# Side-chain changes in a minibinder against UPF0145 protein sll118

Target, UPF0145 protein sll118 (Terrabacteria group; possibly one domain): MLTSTTDIVQGRTIARYHGIVTAEVVYGTNALRDFFAGIRDLIGGRTGSYEQIFEKGHREAIAELTERAQKLGANGVIGVAVNTGTINIDDRGALLLITATGTAVTVD

Starting binder, 72 residues: GWNFPSAKLIFEDEEKGYRPVFRLEKIKDGKNNTYKAKRETEKGTIEIKEEFKTLKDAIKYVVEEYILPALQ

This is the structural model for those sequences.
Amino acid sequence: MLTSTTDIVQGRTIARYHGIVTAEVVYGTNALRDFFAGIRDLIGGRTGSYEQIFEKGHREAIAELTERAQKLGANGVIGVAVNTGTINIDDRGALLLITATGTAVTVD
Amino acid sequence: GWNFPSAKLIFEDEEKGYRPVFRLEKIKDGKNNTYKAKRETEKGTIEIKEEFKTLKDAIKYVVEEYILPALQ
């Protein structure tokens, strides 16, 4: 499955546009609980050790997006955009909300 | 926004090797929109009996009733 942020796949012909696909993933870990419990201490970019956690959440959202495109018969997704937000669970911490969008296509 | 038709909820506890996965889906029942939750397991899906008016309520319920208790 090809995925791209561009709306053109160089060297390929888009044979079919299947339409817009979206994916929504809510991602949490024990490390996020500790992270958001100390969120005031994270002002100033002390989140280097947590970059892998956000990357995992982003990968899950893109995986869900491509799965939905495959169900439409697509072999690619172009124009991919990913947004990351948080969902607060009272005083117990937060979860990541990752949304992904794109256009499902068949290339070649 | 909080107005998604569906969402995949993943929690990961690497220390305990615990990674529950839930699917939350909006269901139209006439004029009413409610959310249902299912837990995905290796053997299939387990339906959660409760219905929720919002996606946030569904997420909160799953976290409080299924995820947090298992982390003790």
């Amino acid at each position: 499955m090809l995925t791209s942020t561009t709306d053109i796949v160089q060297g390929r012909t888009i044979a079919r546009y299947h339409g817009i696909v979206t994916a929504e993933v809510v991602y949490g870990t024990n490390a996020l609980r500790d992270f958001f419990a100390g969120i005031r201490d994270l002002i100033g970019g002390r989140t280097g050790s947590y970059e892998q956690i956000f990357e995992k959440g982003h990968r899950e959202a893109i995986a869900e997006l491509t799965e939905r495109a495959q169900k439409l018969g697509a072999n690619g997704v172009i124009g991919v955009a990913v947004n990351t937000g948080t969902i607060n669970i009272d005083d117990r911490g937060a979860l990541l909300l990752i949304t992904a969008t794109g256009t499902a296509v068949t290339v070649d | 926004g909080w107005n998604f038709p569906s969402a995949k909820l993943i929690f990961e506890d690497e220390e305990k090797g615990y990674r529950p996965v839930f699917r939350l889906e909006k269901i139209k029942d006439g004029k009413n929109n409610t959310y249902k939750a299912k837990r995905e397991t290796e053997k299939g899906t387990i339906e959660i009996k409760e219905e929720f008016k919002t996606l946030k309520d569904a997420i909160k319920y799953v976290v409080e009733e299924y995820i947090l208790p298992a982390l003790q």

The binder's first strand paired with target E24, V26 and G28 through backbone hydrogen bonds. Binder K8, E14, R19 and R23 formed salt bridges with target K56, E60 or E64, and the binder's helix reached target D90 and R92. All structures and outcomes were computed, not measured. Each design was made from, and compared with, the best so far, called the working design. Residues belong to the binder unless assigned to the target.

## Design 1

K8→E/E14→K/L71→M was predicted to hurt binding severely. No reliable complex emerged. The charge reversals probably turned salt bridges with target E64 and K56 into repulsions, whereas L71 had only grazed the target.

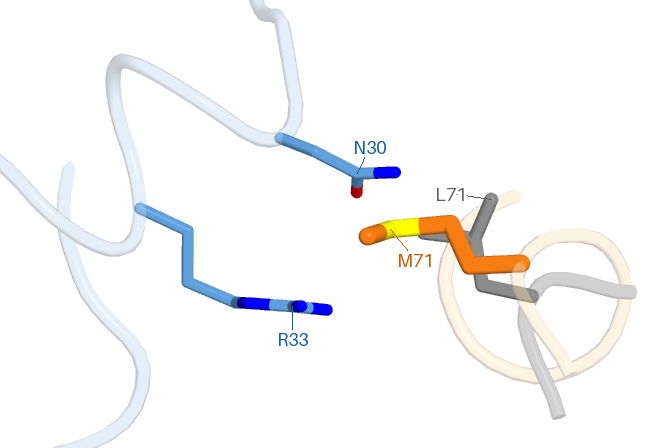
L71→M near target N30 and R33, overlaid on the earlier pose, with the old side chain gray, the new one orange and target residues blue. In every panel, a dashed line is a polar contact in that particular model; some don't hold up in repeat predictions, and the text doesn't count them.

## Design 2

There was reason to expect much weaker binding from A7→Y/I10→N/L68→E. The binder could not be placed with confidence. I10 had rested against target Y27 and E60 within the paired strand, where polar asparagine may fit poorly, though no change was isolated.

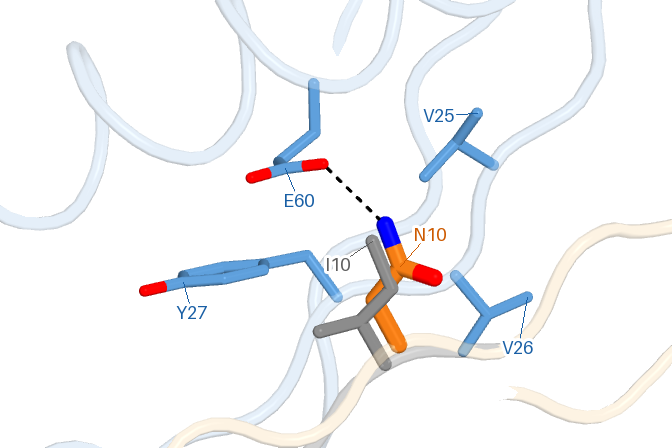
I10→N beside target V25, V26, Y27 and E60.

## Design 3

Under W2→Y/R23→W, the modelled interaction was essentially unaffected. Loop residues 2 and 4 lost their target contacts. W23 leaned against target E64, giving up arginine's salt bridge but also its proximity to positive target R68, effects that may have offset each other.

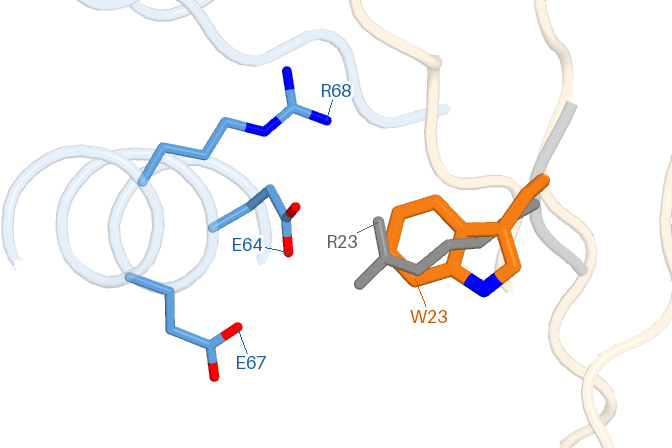
R23→W with target E64, E67 and R68.

## Design 4

With F4→L/E12→V applied, predicted binding went down. The smaller L4 kept target E24 and L97 but lost T99. V12 preserved strand pairing but could not hydrogen-bond to target Y27 as glutamate had. Either loss could have contributed.

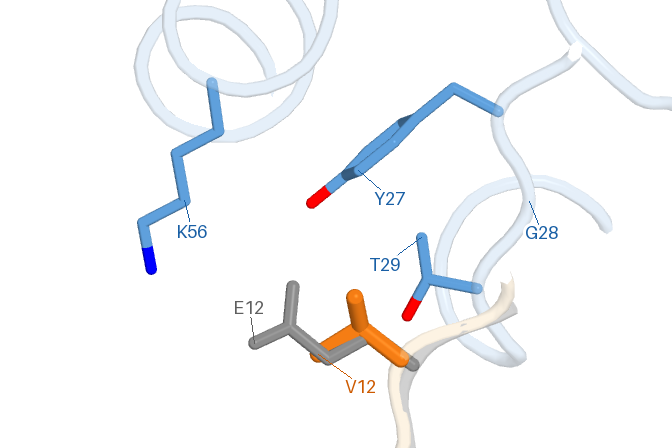
E12→V with target Y27, G28, T29 and K56.

## Design 5

Computed binding after R19→I/R23→K was greatly reduced. These second-strand arginines had formed salt bridges with target E60 and E64, and neither replacement held a contact. Lysine kept the charge, but perhaps lacked the necessary reach.

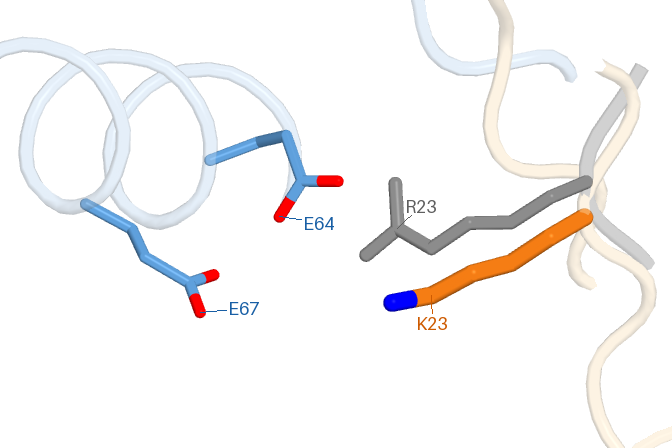
R23→K with target E64 and E67.

## Design 6

The predicted outcome for I10→T/E12→S was a large loss. No dependable binding arrangement was found. Both original side chains had lain against target Y27, and smaller polar replacements probably left that ring poorly covered.

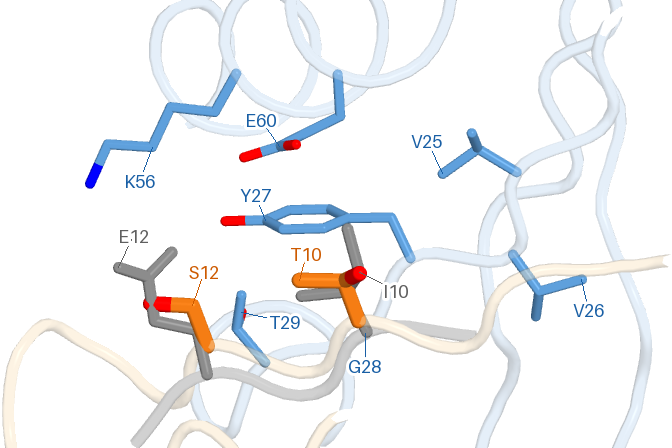
I10→T/E12→S overlaid on the earlier pose, near target Y27, K56 and E60.

## Design 7

R23→Y/L71→F hurt binding in the model. Y23 made no lasting contact in place of the salt bridge to target E64. F71, on the helix, reached target N30, while F11 lost target T29 and N30, suggesting that the rings competed for space.

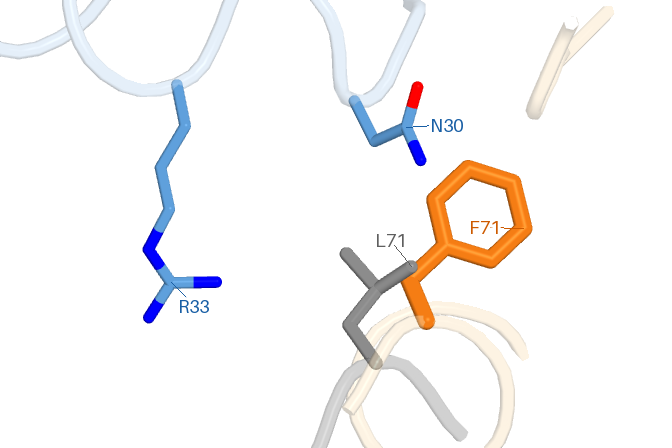
L71→F with target N30 and R33.

## Design 8

A7→W/F11→I/L68→Q was expected to weaken binding. W7 added a hydrogen bond to target E24, and Q68 moved from target R92 to F36. I11 touched target L95 rather than G28, T29 and N30, a stretch that may prefer a flat ring. The loop at positions 2 and 4 also lost contacts.

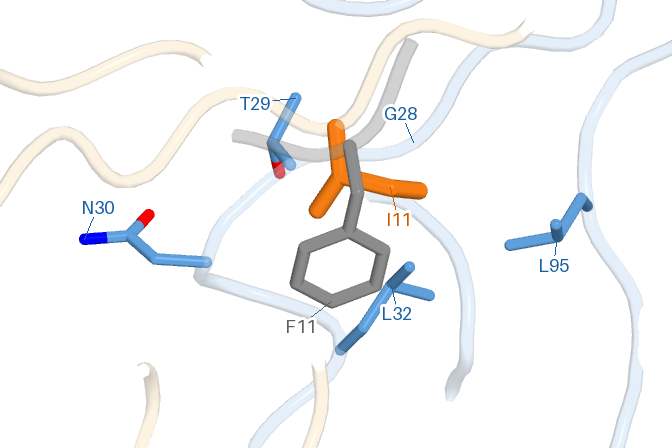
F11→I with target G28, T29, N30, L32 and L95.

## Design 9

Under L9→R/E14→D/R23→Q, the predicted interaction was strongly disfavoured. The complex was too uncertain to interpret. Plausibly, R9 put a charge where leucine had met hydrophobic target V26, while neutral Q23 forfeited the salt bridge to target E64.

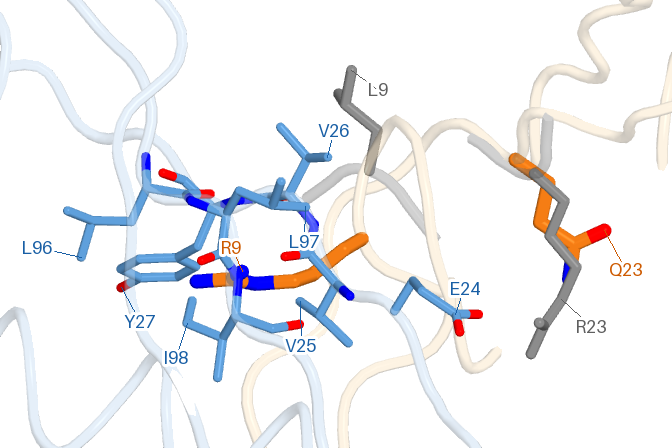
L9→R/R23→Q overlaid on the earlier pose, near target E24–Y27 and L96–I98.

## Design 10

When F4→Y/E12→R was applied, computed binding fell sharply. No credible pose remained. Y4 added a hydroxyl where phenylalanine had met target E24, L97 and T99. R12 replaced the hydrogen-bond partner of target Y27 with a positive group that target K56 may have repelled.

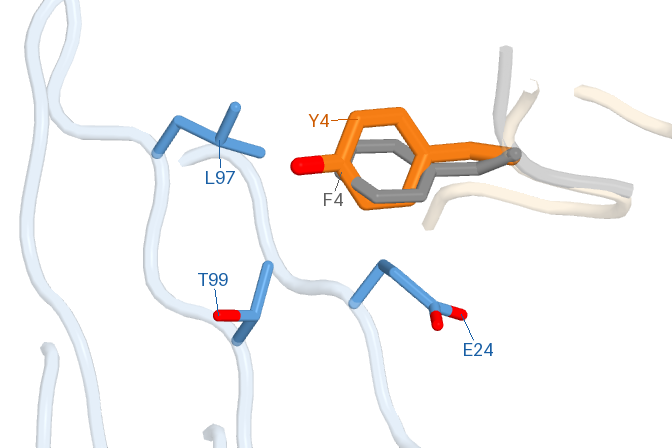
F4→Y overlaid on the earlier pose, with target E24, L97 and T99.

## Design 11

Predicted binding after W2→Y/F11→Y/P20→A was improved, and this became the working design. Y11 still covered target G28 and T29, reached L95 and hydrogen-bonded to N30, suiting a partly polar surface. Y2 kept target I87, added L97 and hydrogen-bonded to the T86 backbone. Neither residue at position 20 engaged the target. Since W2→Y had brought no gain in design 3, Y11 was a plausible but unproven contributor.

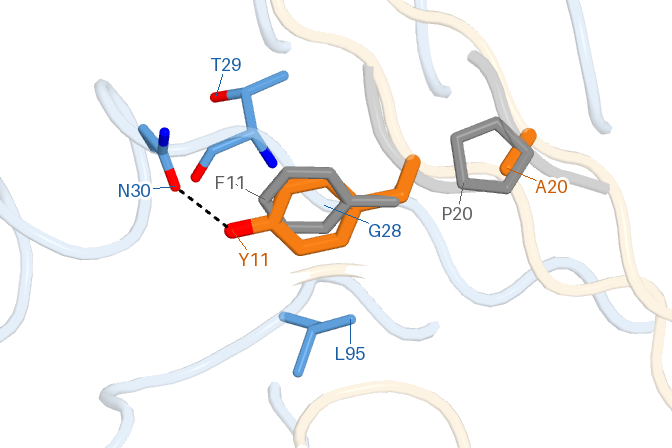
F11→Y/P20→A with target G28, T29, N30 and L95.

## Design 12

The modelled outcome for K8→D/Y11→F/K60→V was a heavy loss. D8 kept its backbone pairing but faced target E64 with a matching negative charge. F11 lost target N30 and L95, and V60 touched target I89 without lysine's salt bridge to D90. Losing these polar partners together probably explained the drop.

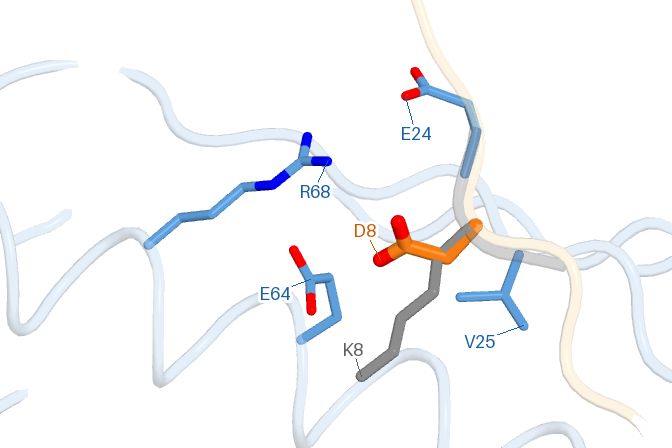
K8→D with target E24, V25, E64 and R68.

## Design 13

Y2→W/E14→P left predicted binding about the same. W2 held no persistent contact, and P14 lost the salt bridge to target K56, only brushing target T29. These loop contacts therefore appeared dispensable.

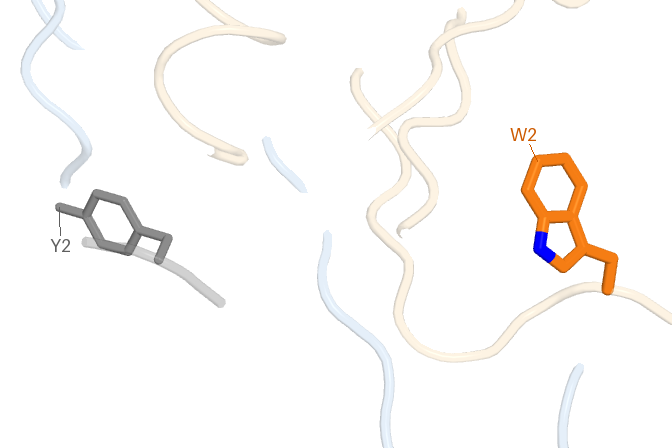
Y2→W, with the old binder overlaid on the new pose and no target residue close enough to draw.

## Design 14

F4→V/E64→I was expected to make binding neither stronger nor weaker. V4 lost target E24, L97 and T99. On the helix, position 64 went from skimming target R92 to resting against target I89, a hydrophobic contact that may have compensated.

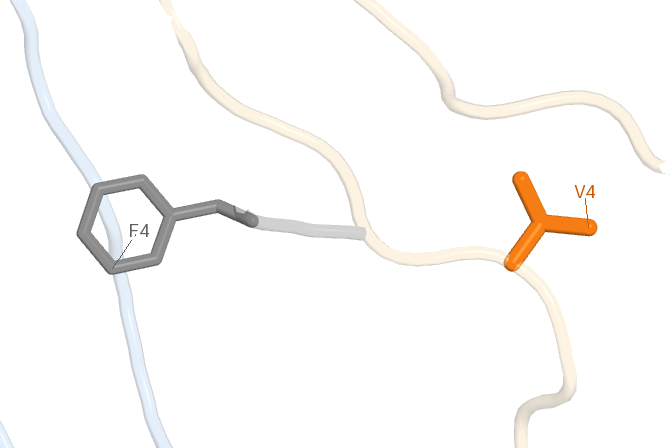
F4→V, with the old binder overlaid on the new pose and no target residue within drawing range.

## Design 15

Under V63→L/L68→E, the computed interaction was favoured, and this became the working design. The longer L63 reached target I89, which valine had not. E68 stayed against target R92 and added a salt bridge. Both helix changes suited their partners, but their contributions were not separated. L68→E had also appeared in design 2, suggesting that the other changes caused that loss.

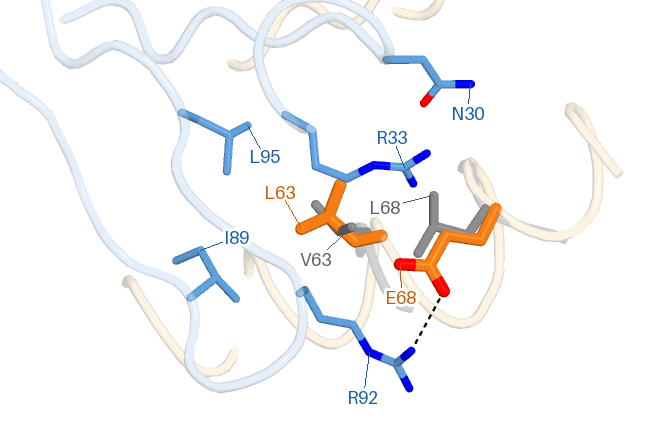
V63→L/L68→E with target N30, R33, I89, R92 and L95.

## Design 16

With K8→Y/I10→V applied, predicted binding declined. Strand pairing survived, and V10 kept isoleucine's partners. Y8 lay against target E64 without a salt bridge, and R23 lost its own bridge to that residue, so weaker charge pairing was a likely cause.

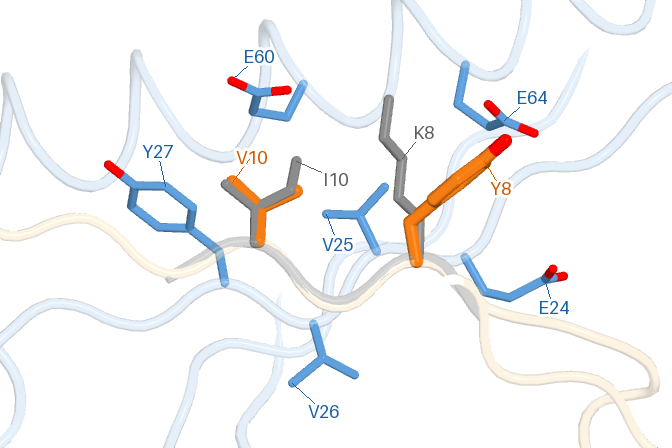
K8→Y/I10→V with target E24–Y27, E60 and E64.

## The final design

Design 15 was the best overall, with a confidently modelled interface and far better predicted binding than the start. It carried W2→Y/F11→Y/P20→A/V63→L/L68→E.

Final sequence: GYNFPSAKLIYEDEEKGYRAVFRLEKIKDGKNNTYKAKRETEKGTIEIKEEFKTLKDAIKYVLEEYIEPALQ

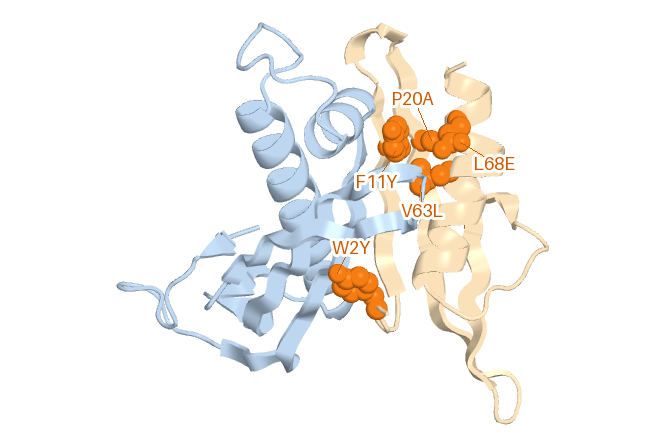
The final complex, with the target pale blue, the binder pale orange and side chains differing from the start as orange spheres.

## What the target wants

Because changes always came in groups, single-position preferences remained inferences. The predictions favoured a binder strand paired with target E24–G28, with hydrophobic L9 and I10 against target V26 and Y27, Y11 reaching target N30, and E12 engaging target Y27 and K56. They also favoured positive K8, R19 and R23 facing acidic target E60 and E64, although tryptophan was tolerated at 23 in one design. On the helix, they favoured L63 against target I89, K60 beside target D90 and D91, and acidic E68 at target R92.

Loop positions 2, 4 and 14 could lose contacts without a net predicted cost in some combinations. The changes to avoid, according to the models, were acids at 8, charged or polar residues at 9 and 10, replacement of E12, loss of the ring at 11, and removal of both second-strand arginines.